The site considered here, on a pentapeptide repeat-containing protein from Enterobacterales, poses a problem of mixed chemistry. Its loops set aromatic and aliphatic side chains among glutamines, aspartates and arginines, so a binder must cover nonpolar surface while accommodating both signs of charge. All structures and changes in binding described here come from computation, not experiment.

Target sequence: NGAQLSQCNFKGASLKAAQLNQVNASQALFMEADLTGAHCKGSLFDQAIFVGAVLERTDFTGSRFFQSILHQVKASRALFIRCDLTYSDFTAADISMADLRGATISRTRMHRARQENAQFSGRQGILEFDEELLAAEAWSAQRQSRS

Starting antibody Fv: VH: EVQLVQSGAEVKKPGASVKVSCKASGYTSFLDVNYWVRQAPGQGLEWIGEILLYNLVKNFNEKFKSRATLTVDTSTSTAYLELSSLRSEDTAVYYCARIGPKEYWGQGTLVTVSS VL: DIQMTQSPSSLSASVGDRVTITCKASQNINNSLAWFQQKPGKAPKGLIRSVSTLLSGVPSRFSGSGSGTDFTLTISSLQPEDFATYYCQQSASDPPTFGQGTKVEIK

The predicted pose of the binder on its target:
Amino acid sequence: NGAQLSQCNFKGASLKAAQLNQVNASQALFMEADLTGAHCKGSLFDQAIFVGAVLERTDFTGSRFFQSILHQVKASRALFIRCDLTYSDFTAADISMADLRGATISRTRMHRARQENAQFSGRQGILEFDEELLAAEAWSAQRQSRS
Amino acid sequence: EVQLVQSGAEVKKPGASVKVSCKASGYTSFLDVNYWVRQAPGQGLEWIGEILLYNLVKNFNEKFKSRATLTVDTSTSTAYLELSSLRSEDTAVYYCARIGPKEYWGQGTLVTVSS
Amino acid sequence: DIQMTQSPSSLSASVGDRVTITCKASQNINNSLAWFQQKPGKAPKGLIRSVSTLLSGVPSRFSGSGSGTDFTLTISSLQPEDFATYYCQQSASDPPTFGQGTKVEIK
């Protein structure tokens, strides 16, 4: 809780039930990390990368995900209540049964996201389908590391 | 420290096109968004559009969508706005910005459209 | 387009004053509201996003509040460098739109 974790690398880390309330994890890497049941209330995840992370039942209430990448996350029943999801990208994520009520949703991408029984206060600002994004992703995946 | 340097002022005739460049120097995140706004003399701010650097997705104000082109040259760290079919009401200062946890703005580019 | 209406259009204030600027959206924008500052001849500068979140480097005398359609920017103790024009912006619906601006002038 309260830790300064900006730009830290937690790739593949096990953080099950971790206490991460009010932490600064901006620009941190959580690729394929397991945060099942973690407590992440009021935390900063701006520009954090969660590709393939497990976020099941994780409590993110009041957290910020400004420009975060959540591709292919497994976030069933996660709590995104009152989160800032501006520019966040949930492409191919599983957010089934997640609670997103009160979240700030502006340019929040959910291309191919599984959303069954997810709860929203409103769906204004969700980008649900983007054929151009799909083509761009395929193109980018063919190019090696770019700086 | 990040700096955004825009190309110089331009004078164009109605019907022409203009291409404004915005070169970034210093450390930036590929997760930032390149933002374009303009401000006509004595007027407020108007959003033109944006391009997301990590996936090159573009979003436009519908008012400009048929006339505006946004591109990025990653090898030179330069973003471009091209606006075609110029009219006198396109006279404005055009600003680029790089939007992330911190915001950086270019100095502005005056585009004057007159016959 | 969602219209953003600021009040007042201008105000005069002295250093040390508490200044309040309001912004009203033509429809519910939830919490997708930002505030910008612009000095003459300069580019805009972001101050606040998501109603109340201060951007990096922004002095704590700036604060934001509100939800839905009614929002407020407050400067708790006006400083000489705060004389500028302030804009609100919604990003809930495309296109993002700005208020007409509020000019804060020295009394």
């Amino acid at each position: 809780n309260g830790a300064q974790l900006s730009q830290c690398n937690f790739k593949g880390a096990s953080l099950k039930a971790a206490q991460l309330n009010q932490v600064n994890a901006s620009q941190a890497l959580f690729m394929e990390a397991d945060l099942t049941g973690a407590h992440c209330k009021g935390s900063l995840f701006d520009q954090a990368i969660f590709v393939g992370a497990v976020l099941e039942r994780t409590d993110f209430t009041g957290s910020r995900f400004f420009q975060s990448i959540l591709h292919q996350v497994k976030a069933s029943r996660a709590l995104f209540i009152r989160c800032d999801l501006t520019y966040s990208d949930f492409t191919a994520a599983d957010i089934s049964m997640a609670d997103l009520r009160g979240a700030t949703i502006s340019r929040t991408r959910m291309h191919r996201a599984r959303q069954e029984n997810a709860q929203f206060s409103g769906r204004q600002g969700i980008l649900e389908f983007d054929e151009e994004l799909l083509a761009a992703e395929a193109w980018s995946a063919q190019r090696q590391s770019r700086s | 420290e990040v700096q955004l340097v825009q190309s110089g002022a331009e004078v164009k005739k109605p019907g022409a096109s203009v291409k404004v460049s915005c070169k970034a120097s210093g450390y930036t995140s590929f997760l930032d968004v390149n933002y374009w706004v303009r401000q006509a003399p004595g007027q407020g701010l108007e959003w033109i559009g944006e391009i997301l650097l990590y996936n090159l997705v573009k979003n436009f104000n519908e008012k400009f969508k048929s006339r505006a082109t946004l591109t990025v040259d990653t090898s030179t760290s330069t973003a471009y706005l091209e606006l075609s079919s110029l009219r006198s009401e396109d006279t404005a200062v055009y600003y680029c910005a790089r939007i992330g946890p911190k915001e950086y703005w270019g100095q502005g580019t005056l585009v004057t459209v007159s016959s | 387009d969602i219209q953003m209406t600021q009040s007042p259009s201008s105000l005069s204030a002295s250093v040390g004053d508490r200044v309040t600027i309001t912004c009203k959206a033509s429809q519910n924008i939830n919490n997708s509201l930002a505030w910008f500052q612009q000095k003459p001849g300069k580019a805009p500068k972001g101050l606040i996003r998501s109603v109340s979140t201060l951007l990096s480097g922004v002095p704590s005398r700036f604060s934001g509040s509100g939800s839905g359609t009614d929002f407020t920017l407050t400067i708790s103790s006006l400083q000489p460098e705060d004389f500028a024009t302030y804009y609100c912006q919604q990003s809930a619906s495309d296109p993002p739109t700005f208020g007409q601006g509020t000019k804060v002038e020295i009394k």

Binder residues carry the prefix HC (heavy chain) or LC (light chain), and unprefixed residues belong to the target. Numbering is sequential along each chain. Each mutant is built on and compared with the template, the best design so far.

## Mutant 1

HC P101->I / LC N30->D replaces a CDR-H3 proline lying against Q47 and a CDR-L1 asparagine with no steady contact. In this model, the pair appears to improve binding, and the mutant becomes the template. HC I101 reaches Q27 and D46 as well as Q47, while LC D30 only grazes G122 and Q124. The broader packing of isoleucine is a plausible cause.

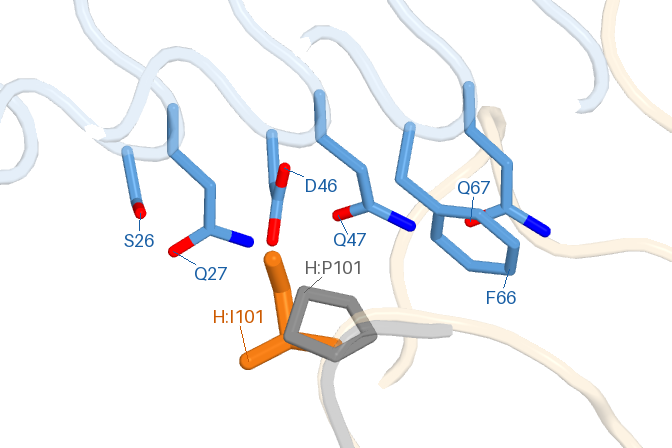
HC P101->I near Q27, D46 and Q47, with the old side chain gray, the new one orange and target residues blue. These views use one predicted model apiece and draw its polar contacts as dashes; only those that persist from model to model count as bonds in the text.

## Mutant 2

HC D32->Y / HC N59->G / LC N31->D alters an aspartate hydrogen-bonded to Q47 and asparagines that brush R107 and G102/T104, respectively. The binder is expected to bind less tightly. HC Y32 makes only glancing contact, and HC S29 also loses its bond to Q47, suggesting that this glutamine needs its polar partners.

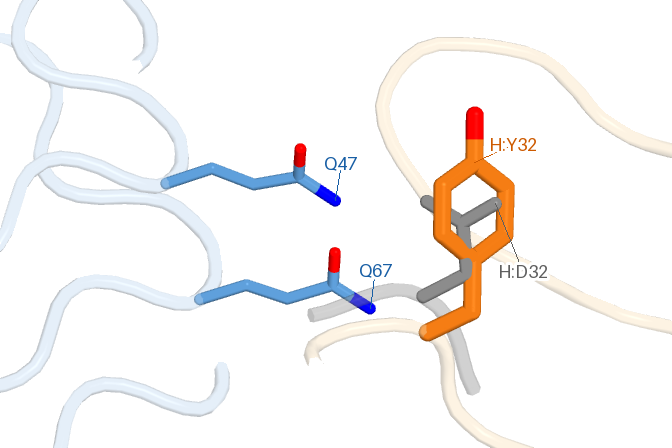
HC D32->Y beside Q47 and Q67.

## Mutant 3

HC Y54->F / LC R49->T / LC D94->Y changes the tyrosine that contacts I69 and hydrogen-bonds to D89, the framework arginine paired with D46 and D84, and the aspartate paired with R107. The variant shows reduced predicted binding. HC F54 keeps I69 but lacks the hydroxyl for D89, and both LC replacements forfeit their salt bridges. New aromatic contacts with H71, R107 and L127 apparently do not compensate.

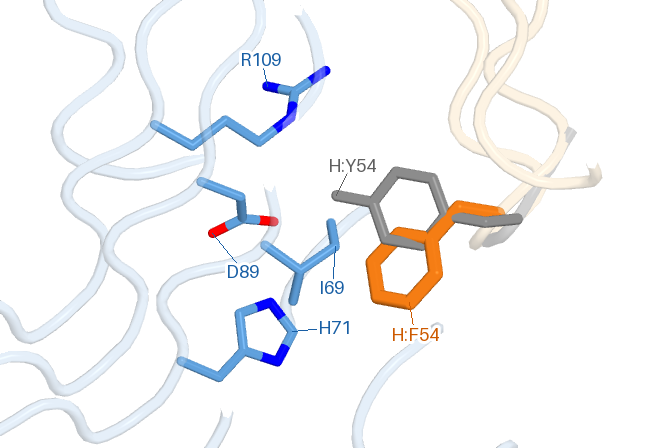
HC Y54->F with I69, H71, D89 and R109.

## Mutant 4

HC L31->Y / HC I101->E / LC R49->N replaces the CDR-H1 leucine resting on Q47, I49 and I69, the isoleucine beside D46, and the arginine that binds D46 and D84. These replacements are predicted to reduce affinity sharply. No reliable complex emerges, so crowding by tyrosine and repulsion between glutamate and D46 remain conjectures.

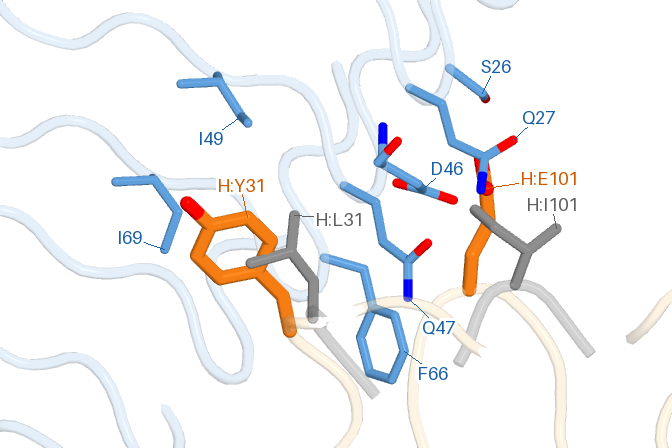
HC L31->Y / HC I101->E laid onto the template's pose, near D46, Q47, I49 and I69.

## Mutant 5

HC E50->D / HC I101->V / LC D94->E conservatively alters a glutamate engaging Y87 and R107, the isoleucine spanning Q27, D46 and Q47, and an aspartate paired with R107. The combination is likely detrimental to predicted binding. The salt bridges survive, but HC D50 loses its packing against Y87 and HC V101 no longer reaches D46. Side-chain length may therefore matter.

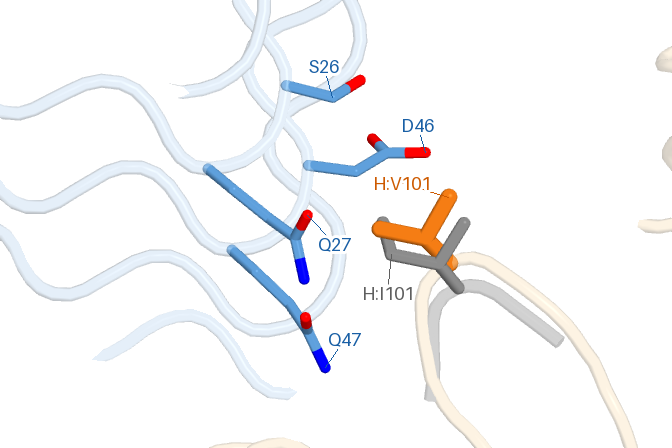
HC I101->V with Q27, D46 and Q47.

## Mutant 6

HC N55->Y / LC R49->L / LC T53->S changes an asparagine at the fringe of D89 and R109, the arginine bridging D46 and D84, and a threonine against R64. Modelled binding is far looser than the template's. HC Y55 takes over the D89 hydrogen bond from HC Y54, while LC S53 loses contact. Leucine cannot pair with the aspartates, which probably contributes.

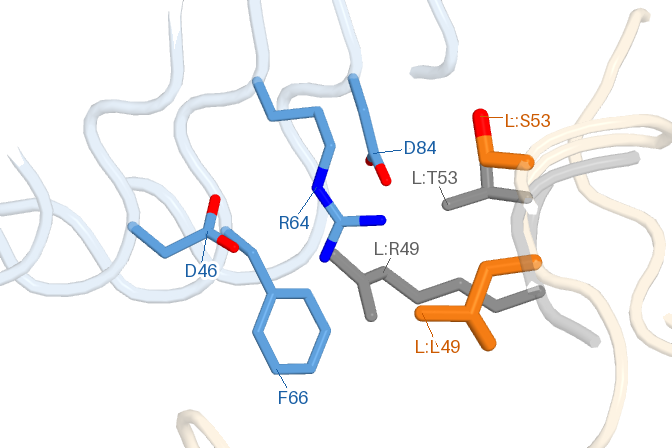
LC R49->L / LC T53->S near D46, R64, F66 and D84.

## Mutant 7

HC V57->I / LC V51->A / LC A92->G involves a valine against R109, a valine without steady contact and an alanine against Q124. In the model, binding appears no better or worse, and the template stays. HC I57 adds D130 and HC K65 pairs with E131, but the Q124 contact weakens and LC S50 loses its bond to D84. These shifts may cancel.

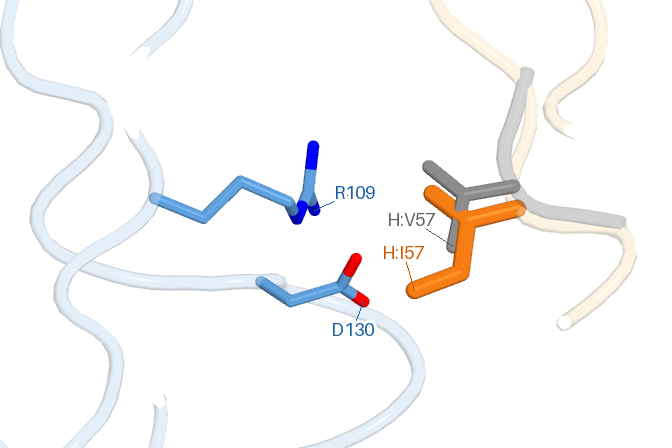
HC V57->I beside R109 and D130.

## Mutant 8

HC L31->Y / HC D32->H replaces the leucine over Q47, I49 and I69 and its neighbor, which hydrogen-bonds to Q47. The binder is expected to bind much less tightly. The model finds no dependable placement; this stretch of CDR-H1 may have little room for rings.

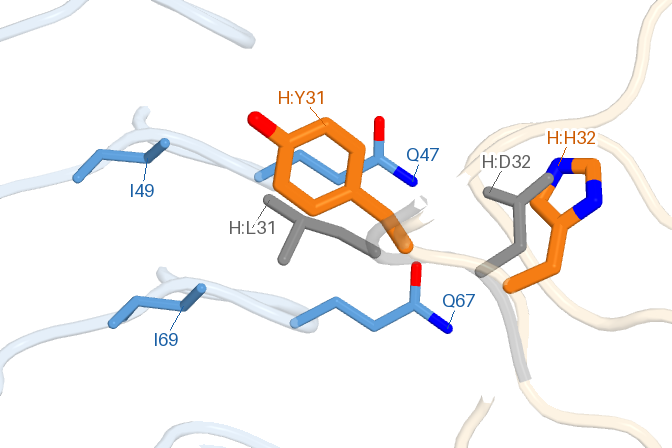
HC L31->Y / HC D32->H near Q47, I49, Q67 and I69.

## Mutant 9

HC I99->V / LC T53->M / LC D94->V alters an isoleucine that contacts F66 and bonds to Q67 through its backbone, the threonine against R64, and the aspartate paired with R107. The variant shows improved predicted binding and becomes the template. HC V99 and LC M53 keep their predecessors' contacts, while LC V94 gives up the salt bridge, which thus seems dispensable. The contacts do not explain the gain.

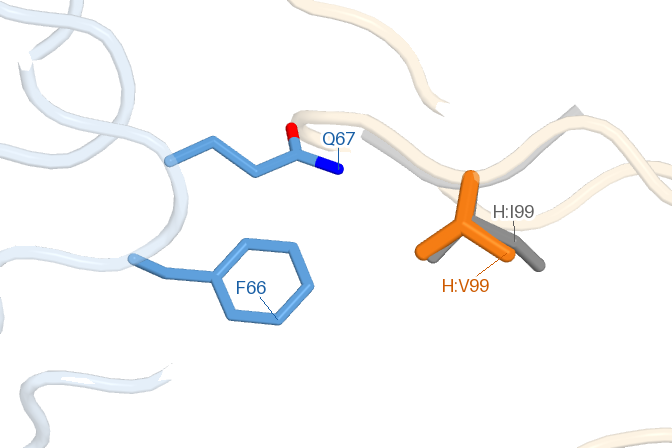
HC I99->V with F66 and Q67.

## Mutant 10

HC N55->S / HC G100->L changes the asparagine skirting D89, R109 and A136 and a CDR-H3 glycine lightly touching Q47, F66 and Q67. The pair is predicted to lower affinity greatly. No trustworthy complex is obtained. Leucine may not fit where glycine sits, although the serine cannot be excluded as a cause.

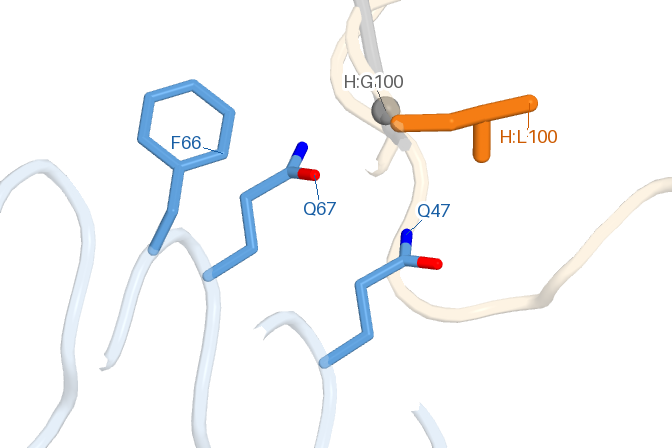
HC G100->L near Q47, F66 and Q67.

## Mutant 11

HC L31->N / HC L53->A / LC S91->M replaces the leucine over Q47, I49 and I69, a leucine without steady contact, and a serine hydrogen-bonded to S106. The set is likely to be highly detrimental to modelled binding. HC N31 bonds to the Q67 backbone but leaves both isoleucines, and LC M91 keeps only the backbone bond to S106. Lost nonpolar cover and the missing hydroxyl could both contribute.

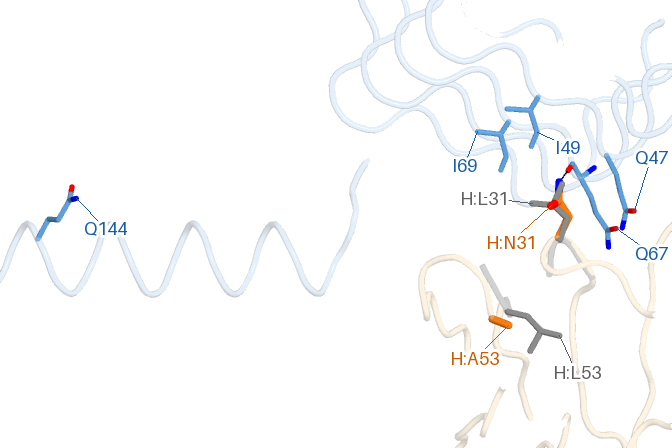
HC L31->N / HC L53->A with Q47, I49, Q67 and I69.

## Mutant 12

HC N55->D / HC I101->P / LC P96->I alters the asparagine near D89 and R109, the isoleucine spanning Q27, D46 and Q47, and a proline grazing R107. Computed binding is much looser than the template's. HC D55 pairs with R109 but lies near the like-charged D89, and LC I96 meets R107. The restored proline retains only Q47, again suggesting that reach at HC position 101 matters.

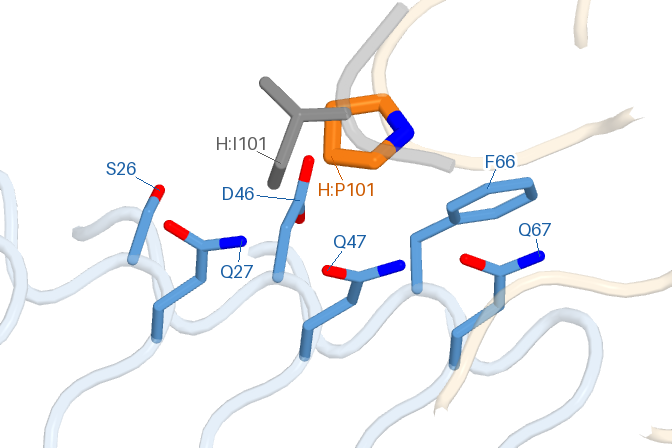
HC I101->P with Q27, D46 and Q47.

## Mutant 13

HC L31->Y / HC V33->F enlarges the leucine over Q47, I49 and I69 and the valine against Y87. In this model, the binder appears far worse at binding. As with every mutant carrying HC Y31, no credible complex forms. Excess bulk is a reasonable inference, though this tyrosine is never tested alone.

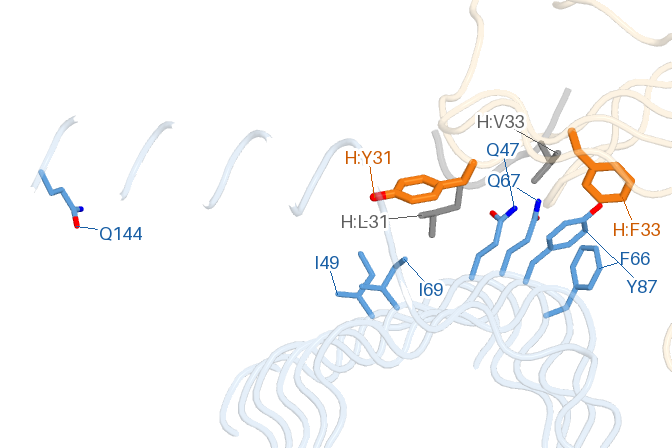
HC L31->Y / HC V33->F near Q47, I49, I69 and Y87.

## Mutant 14

HC V57->I / HC N59->D / LC N31->S changes a valine against R109 and D130, an asparagine brushing R107 and L127, and an asparagine bonded to the G102 backbone. The binder is expected to bind about as tightly, and the template stays. HC I57 keeps the same partners, HC D59 makes no steady contact, and LC S31 bonds to T104 instead, apparently an even exchange.

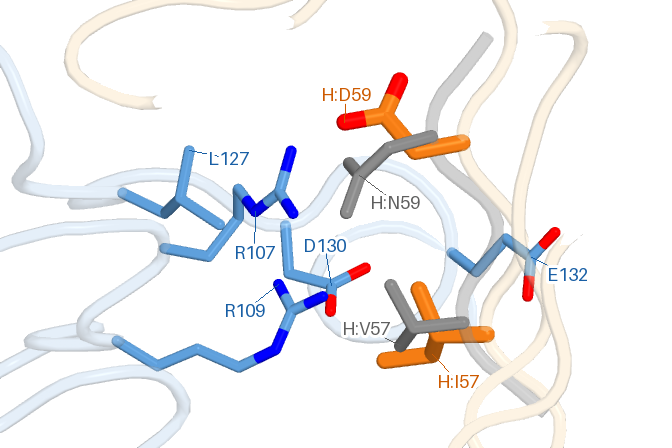
HC V57->I / HC N59->D with R107, R109, L127 and D130.

## Mutant 15

HC L52->F / HC N55->D / LC A92->G replaces a leucine grazing Y87, the asparagine near D89 and R109, and the alanine against Q124. The variant shows improved predicted binding and becomes the template. HC F52 lies against Y87 and R109, and R109 also gains a salt bridge from HC D55 and a hydrogen bond from HC Y54. LC G92 bonds backbone to backbone with G125. Fuller engagement of R109 may outweigh the nearness of HC D55 to D89, but no replacement is isolated.

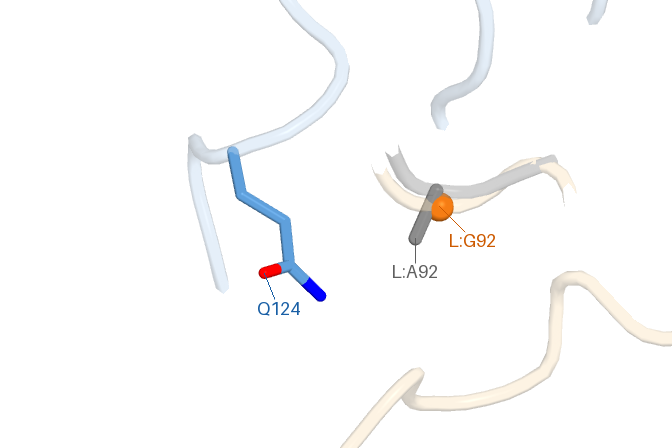
LC A92->G beside Q124.

## The resulting design

Mutant 15 is the best design overall, with a confidently modelled interface and predicted binding far better than at the start. It carries HC L52->F / N55->D / I99->V / P101->I and LC N30->D / T53->M / A92->G / D94->V.

Final sequence: VH: EVQLVQSGAEVKKPGASVKVSCKASGYTSFLDVNYWVRQAPGQGLEWIGEIFLYDLVKNFNEKFKSRATLTVDTSTSTAYLELSSLRSEDTAVYYCARVGIKEYWGQGTLVTVSS VL: DIQMTQSPSSLSASVGDRVTITCKASQNIDNSLAWFQQKPGKAPKGLIRSVSMLLSGVPSRFSGSGSGTDFTLTISSLQPEDFATYYCQQSGSVPPTFGQGTKVEIK

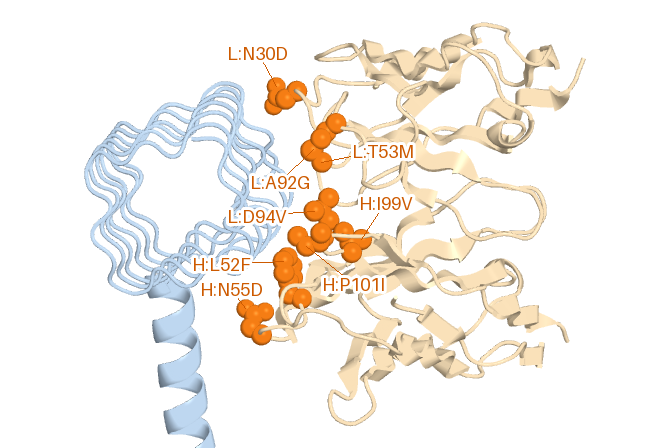
The final complex, with the target pale blue, the binder pale orange and side chains differing from the start as orange spheres.

Around Q47, I49 and I69, the predictions favor leucine at HC 31, isoleucine at HC 101, and hydrogen-bonding partners at HC S29 and HC D32. Around Y87, D89, R107 and R109, they favor the full length of HC E50, the hydroxyl of HC Y54, and HC F52 together with HC D55. LC R49 supplies a positive charge for D84, and LC S91 a hydroxyl for S106. HC 57 accepts valine or isoleucine, and LC 94 need not be acidic.

The predictions disfavor mutants with rings at HC 31 to 33, bulk at HC 100, a shorter or polar residue at HC 31 or 101, or a neutral residue at LC 49. Because replacements always come in groups, each of these preferences is an inference.